# Side-chain preferences of a minibinder against a CoA-binding protein

A tryptophan stood out at the binding site of the target, a CoA-binding protein from the Terrabacteria group. Side chains from helices 1 and 3 of a 74-residue minibinder gathered around its ring.

Target sequence: MSVPEELPRSLRLLRDARRIAVVAHSPRLDRPWHAIASYLDDAGYEVSLVNPALDEALGRRCYDRVQELPHAVDLVDVFRLPWETPSVAEEAVAAGAGALWLQLGIVSRRAEAIARAGGLEVVMDRCTMVDHRRLVALGERAPRAP

Starting binder sequence: SEEIRRQKKEWIRRTLPAIAALLAGNPNISEADLSPYIQRLLEKMRGVVNDGDDPNDITREEHERLSDLLISLA

Predicted complex (target, then binder):
């Protein structure tokens, strides 16, 4: 008998999430934060935007801080430089988020410690869009809408 | 601060090889295909890792462009 194959924790968190906050700082819409926020929105997640450089993107309001969102989110998807992420972790804890997700290339042990002390799950150094594509390939989520 | 300087250097040291690996794994693009701005940015970042250049001379925008490049290549 083979050992049952379990999804990695990052994939399980992304599979089960409903509400995602995308956190960025750049006002540039031709950057990955915007493309990936759009991707996740098309994939059926309820996407909220936290970006103090903009008032609006993707036809919705941009908030200045995570705790200002009108609803708690399951996952906070972070496009910020590693040394800026501890403050985002504090915001995610104050907002009652379920998980802190630092995008590909973004690692901060301090942000991780803050989030875990606040009871959040933590993922670092992974891309939510890439991992969603893996979930689709595995049959664990539907493809994004055209 | 000295802690942030260390974090910047560590991040550059990790990120440059990750970009190189993604480029090497993609037959449709090489470093020479990247914009002149990005090519100069990579050279500046290599100066930090290889030549002892000060990571604090890298601007916030320059760090963000490197981060964006990594994510875009994935």
């Amino acid at each position: 008998m083979s050992v049952p194959e379990e999804l990695p924790r990052s994939l399980r968190l992304l599979r089960d999430a409903r509400r995602i906050a995308v956190v960025a700082h750049s006002p540039r819409l031709d950057r990955p934060w915007h493309a990936i926020a759009s991707y996740l929105d098309d994939a059926g997640y309820e996407v909220s935007l936290v970006n103090p450089a903009l008032d609006e993107a993707l036809g919705r309001r941009c908030y200045d801080r995570v705790q200002e969102l009108p609803h708690a989110v399951d996952l906070v998807d972070v496009f910020r430089l590693p040394w800026e992420t501890p403050s985002v972790a504090e915001e995610a804890v104050a907002a009652g988020a379920g998980a802190l997700w630092l995008q590909l290339g973004i690692v901060s042990r301090r942000a991780e410690a803050i989030a875990r002390a606040g009871g959040l799950e933590v993922v670092m150094d992974r891309c939510t869009m890439v991992d969603h594509r893996r979930l689709v390939a595995l049959g664990e989520r539907a493809p994004r809408a055209p | 601060s000295e802690e942030i300087r260390r974090q910047k250097k560590e991040w550059i040291r990790r990120t440059l090889p990750a970009i190189a690996a993604l480029l090497a794994g993609n037959p449709n693009i090489s470093e020479a295909d990247l914009s002149p701005y990005i090519q100069r940015l990579l050279e500046k970042m290599r100066g930090v890792v290889n030549d002892g250049d000060d990571p604090n001379d890298i601007t916030r925008e320059e760090h963000e462009r490197l981060s964006d490049l990594l994510i875009s290549l994935a």

All structures and binding outcomes described here were predicted by computation, not measured. Each candidate was made from, and compared with, the working design, meaning the best design up to that point. Residues belong to the binder unless marked as the target's.

## The charged face of helix 3

Arg60→Asp replaced an arginine that formed a salt bridge with target Glu84, hydrogen-bonded to target His25 and lay near target Arg80. The candidate underperformed the working design in predicted binding. Asp60 touched target Leu81 but brought negative charge close to target Glu84, so attraction probably gave way to repulsion. Trp11 also lost contact with target Leu81 and Trp83.

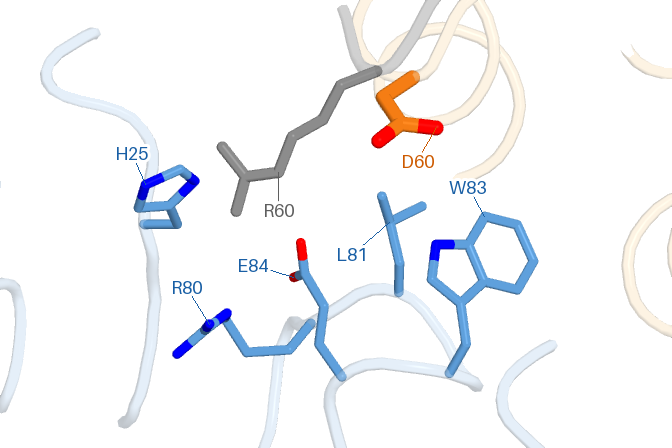
Arg60→Asp is shown with the old side chain gray, the new one orange, and target His25, Arg80, Leu81, Trp83 and Glu84 blue. The close-ups each come from a single predicted structure, whose polar contacts are dashed; the text follows the consensus of the predictions, so the two can differ.

Glu61→Asp and Arg65→Asn altered two neighbors of target Arg31, the first its salt-bridge partner and the second a like charge. Their computed effect on binding was negative. Asn65 hydrogen-bonded to target Arg31, but the shorter Asp61 made no lasting contact, and Asp68 stopped packing against that arginine. These losses may have outweighed the relief of repulsion.

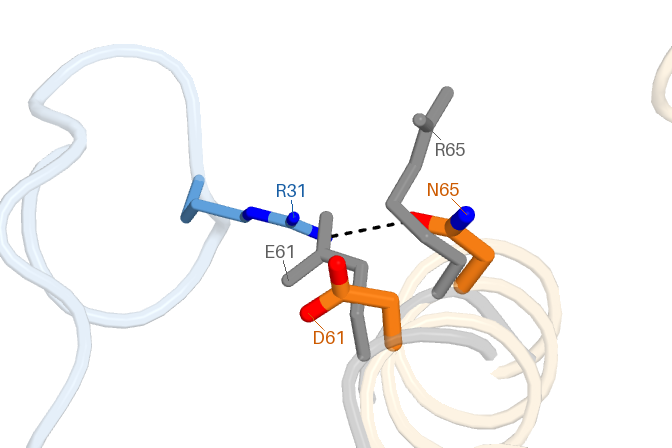
Glu61→Asp and Arg65→Asn are shown with target Arg31.

## The surroundings of target Trp83

Ile4→Ala and Ser72→Ala trimmed a helix 1 residue resting on target Trp83 and a helix 3 residue grazing target Pro32. The pair was expected to weaken the complex greatly. No reliable binding arrangement emerged. Lost hydrophobic cover for the tryptophan was a plausible cause, although neither substitution was tested alone.

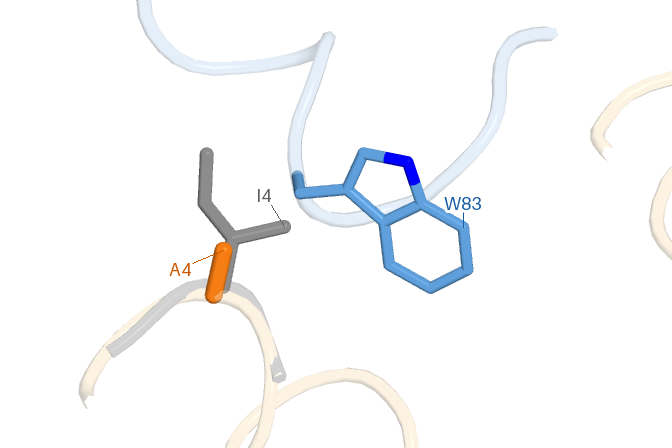
Ile4→Ala is shown with target Trp83.

Lys8→Asn changed another helix 1 residue lying against target Trp83. It was flagged as probably much looser than the working design, and the predicted placement was uncertain. Lysine's long hydrocarbon stem can cover an aromatic ring, which the short, polar asparagine presumably could not do.

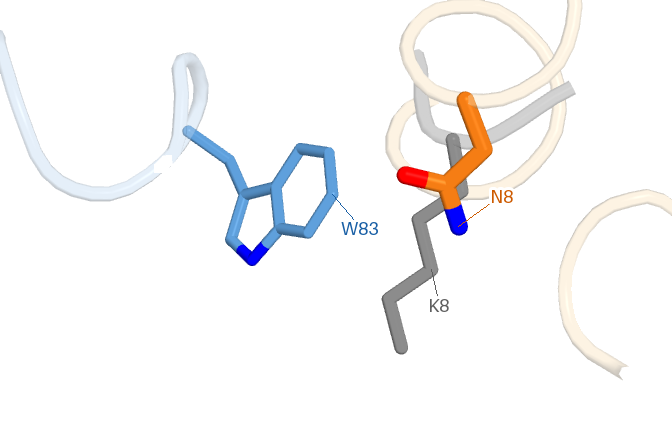
Lys8→Asn is shown beside target Trp83.

His63→Tyr and Leu70→Asn came together on helix 3, where the histidine contacted target Leu81 and Trp83 and the leucine met target Leu104. This candidate outperformed the working design in modelled binding, and both substitutions were carried forward. Tyr63 kept the histidine's partners, whereas Asn70 only brushed target Leu104 and Gly105. Trp11 lost contact with target Leu81, as did Arg14 with target Val107. The larger ring may have fitted better, but this candidate could not separate the two effects.

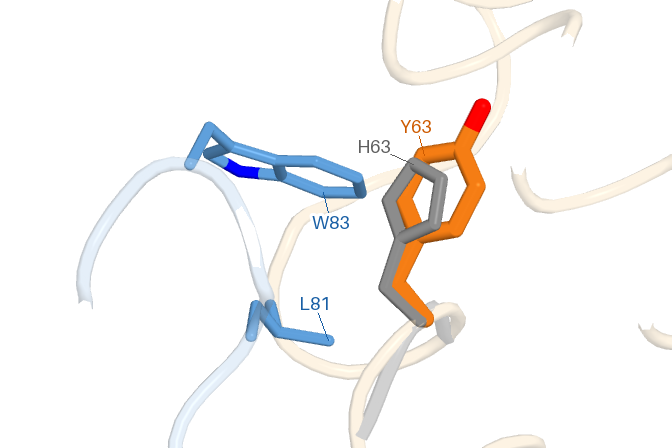
His63→Tyr is shown with target Leu81 and Trp83.

Ile4→Val and Lys8→Phe shortened one contact with target Trp83 and made another aromatic. The predicted effect on binding was strongly negative, and the binder could not be placed with confidence. Both new residues were hydrophobic, suggesting that this patch also depended on length and shape.

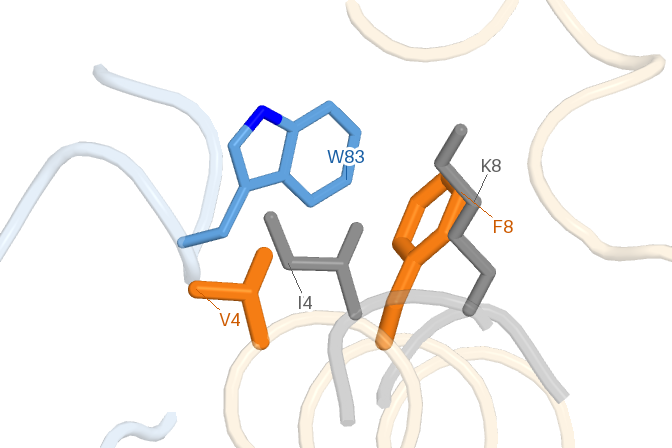
Ile4→Val and Lys8→Phe are shown around target Trp83.

## Helix 3 along target Pro32, Phe79 and Leu81

Asp68→Ser removed a side chain that lay against target Arg31 and Pro32 and formed a salt bridge with the arginine. The substitution was expected to weaken the complex severely. No dependable bound structure resulted, plausibly because the small, neutral serine could not replace the charge pair.

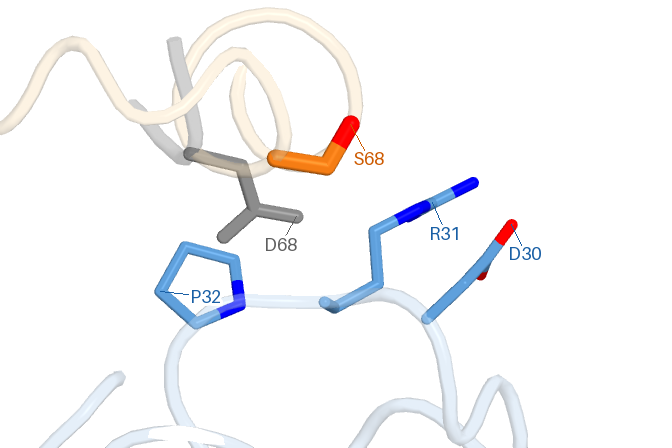
Asp68→Ser is overlaid on the earlier design's pose, with target Asp30, Arg31 and Pro32.

Ile71→Val took one carbon from a residue touching target Pro32, Phe79 and Leu104. The prediction flagged it as probably far looser than the working design. Of those partners, Val71 reached only the proline, although elsewhere Arg60 gained a hydrogen bond to target His25. Isoleucine's extra reach appeared necessary to span this hydrophobic patch.

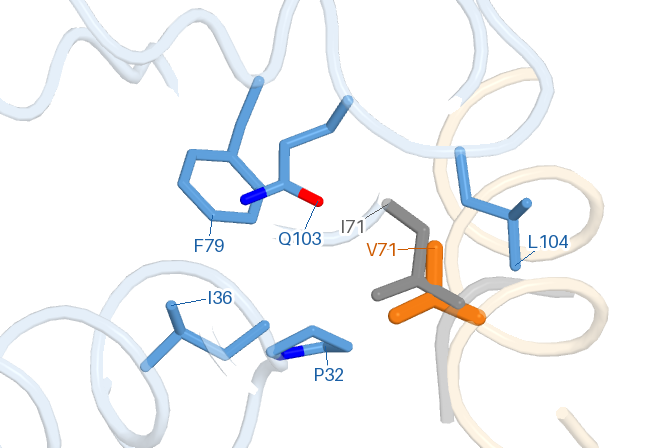
Ile71→Val is shown among target Pro32, Ile36, Phe79, Gln103 and Leu104.

Tyr63→Asn and Glu64→Lys replaced the ring on target Leu81 and Trp83 and a glutamate skimming target His25, Ser26 and Leu81. Predicted binding fell far below that of the working design, with no trustworthy arrangement to inspect. Losing the ring, adding positive charge near an arginine-bearing surface, or both could have been responsible.

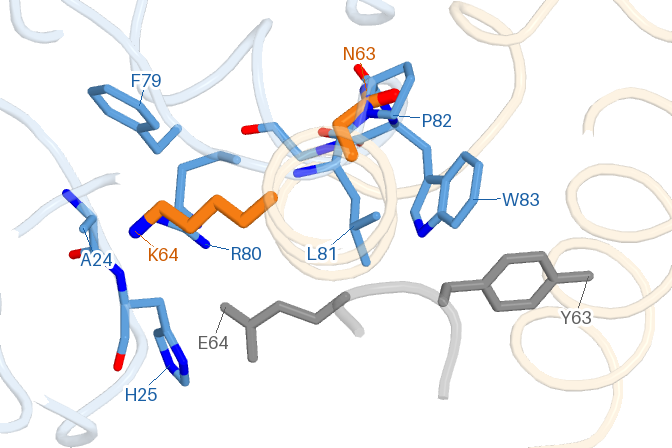
Tyr63→Asn and Glu64→Lys are overlaid on the earlier design's pose, with target residues including His25, Arg80, Leu81 and Trp83.

Ser67→Arg enlarged a residue in marginal contact with target Leu81 and Ile106. Its computed effect on binding was neutral, and it was not kept. Arg67 lay against target Phe79 and Leu81 and hydrogen-bonded to the phenylalanine's backbone. The cost of confining a flexible, charged side chain may have offset these gains.

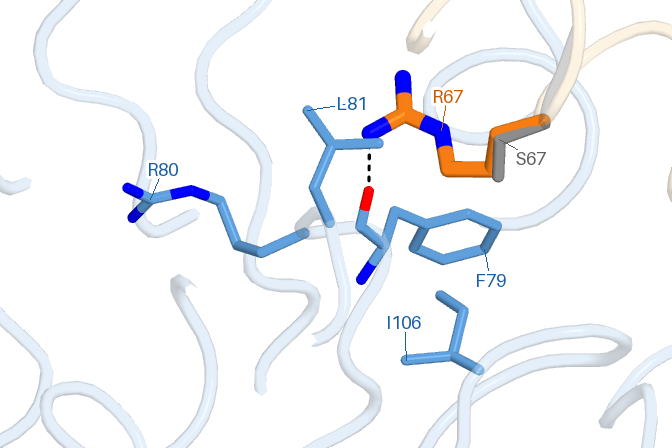
Ser67→Arg is shown with target Phe79, Arg80, Leu81 and Ile106.

## Helix 1 beside target Pro82

Trp11→Phe replaced a ring that rested on target Pro82 and Trp83 and hydrogen-bonded to the backbone of target Gly105. The substitution was expected to strengthen the complex and joined the working design. Phe11 gave up the hydrogen bond but kept both packing partners and added target Leu81, while Arg14 regained target Val107. The smaller ring probably settled more snugly against this surface.

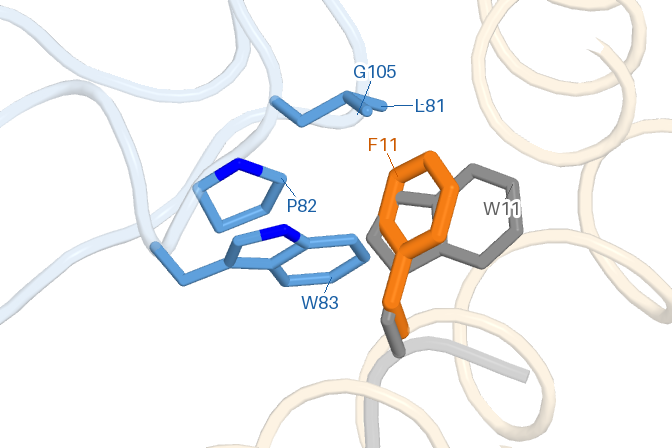
Trp11→Phe is shown with target Leu81, Pro82, Trp83 and Gly105.

Gln7→Glu and Pro17→Ala changed a glutamine lying on target Trp83 and a proline with no consistent target contact. The pair was flagged as probably indistinguishable from the working design in predicted binding and was set aside. Glu7 traded the tryptophan contact for a salt bridge to target Arg110, which Glu3 also engaged, while Ala17 stayed out of the interface. Gains and losses may have cancelled.

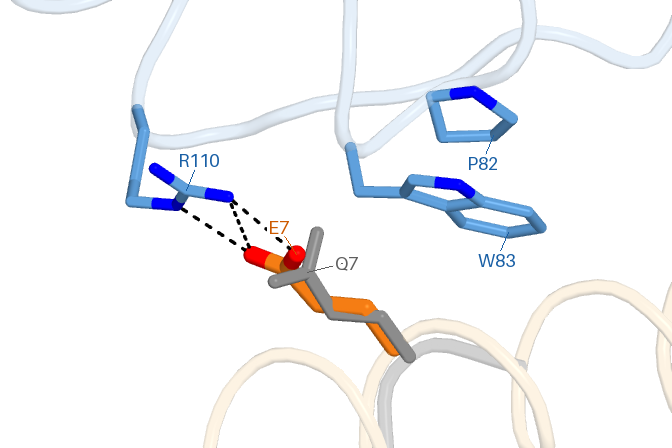
Gln7→Glu is shown with target Pro82, Trp83 and Arg110.

## Helix 3 between target Leu104 and Trp83

Asn70→Leu restored the original residue where asparagine had only grazed target Leu104 and Gly105. The candidate paralleled the working design in modelled binding, so Asn70 stayed. Leu70 again packed against target Leu104 without evident benefit, which pointed to Tyr63 as the likelier source of the earlier paired gain.

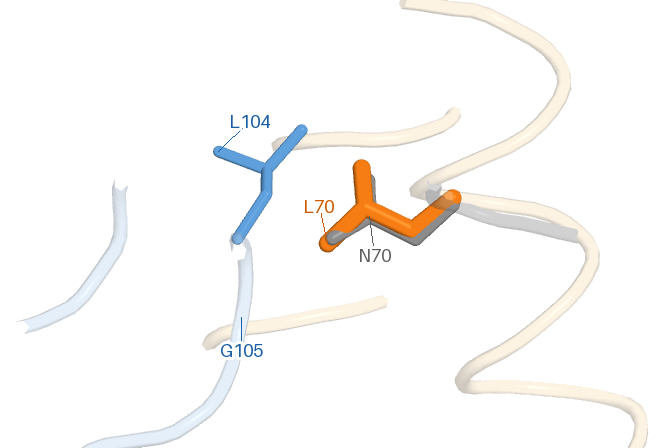
Asn70→Leu is shown with target Leu104 and Gly105.

Tyr63→Phe and Ser67→Ala removed hydroxyls from the ring on target Leu81 and Trp83 and from the serine brushing target Leu81 and Ile106. The predicted effect on binding was neutral, and neither was retained. Both positions kept their partners, and Phe11 additionally reached target Ile106. Neither hydroxyl appeared essential.

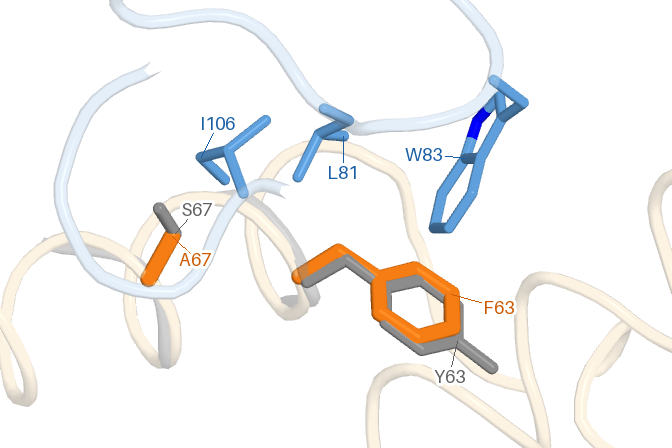
Tyr63→Phe and Ser67→Ala are shown with target Leu81, Trp83 and Ile106.

Asn70→Tyr put a ring in place of the asparagine at the edge of target Leu104 and Gly105. It was expected to leave the strength of the complex essentially unchanged and was not adopted. Tyr70 packed against both residues, again suggesting that contact here contributed little.

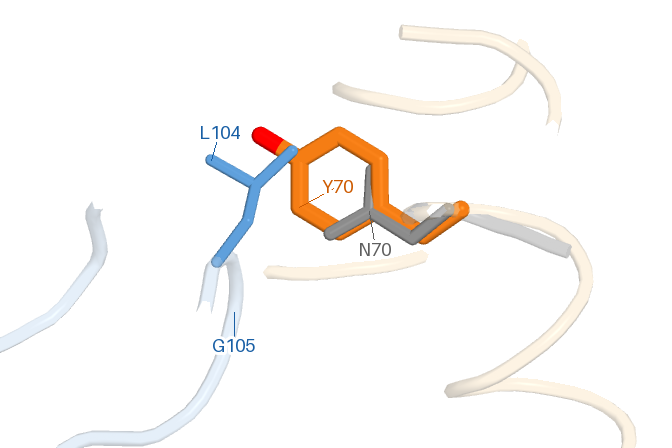
Asn70→Tyr is shown beside target Leu104 and Gly105.

## The surroundings of target Arg31

Arg65→Pro and Asp68→Glu replaced the like charge near target Arg31 and the aspartate that paired with that arginine and touched target Pro32. The prediction flagged the candidate as probably much looser than the working design and gave no credible bound arrangement. Proline may have distorted helix 3, or the longer glutamate may have misplaced its charge.

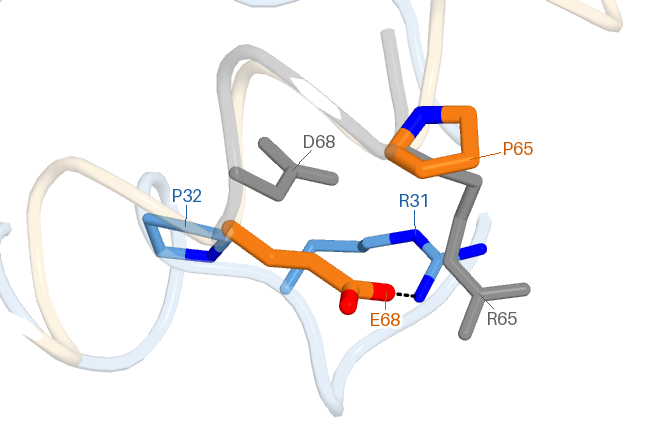
Arg65→Pro and Asp68→Glu are shown with target Arg31 and Pro32.

## The whole interface

The best design carried Trp11→Phe, His63→Tyr and Leu70→Asn, and its predicted binding was far better than that of the starting binder.

Final binder sequence: SEEIRRQKKEFIRRTLPAIAALLAGNPNISEADLSPYIQRLLEKMRGVVNDGDDPNDITREEYERLSDLNISLA

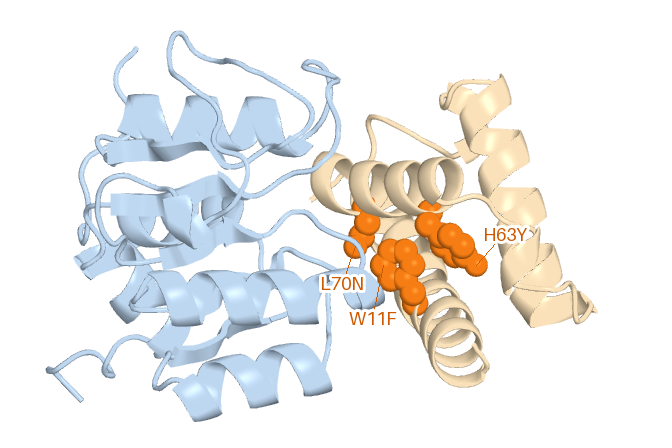
The final complex is shown with the target pale blue, the binder pale orange and the side chains that differ from the start as orange spheres.

The predictions favored a close-fitting cluster around target Leu81, Pro82 and Trp83: phenylalanine over tryptophan at binder position 11, tyrosine or phenylalanine at 63, and the aliphatic chains of Ile4 and Lys8. They also favored isoleucine at 71 against target Pro32 and Phe79. Complementary charges completed the interface, with Arg60 facing target Glu84, and Asp68 and probably Glu61 facing target Arg31. Binder positions 7, 17, 67 and 70 tolerated the substitutions tried, but added contacts among them brought no predicted advantage.

The predictions disfavored an acid at binder position 60, a short polar residue at 8, loss of the carboxylate at 68 and even a small truncation at 71. On the less certain evidence of paired substitutions, they also argued against shortening positions 4 or 61, a ring at 8, loss of the ring at 63, lysine at 64 and proline within helix 3.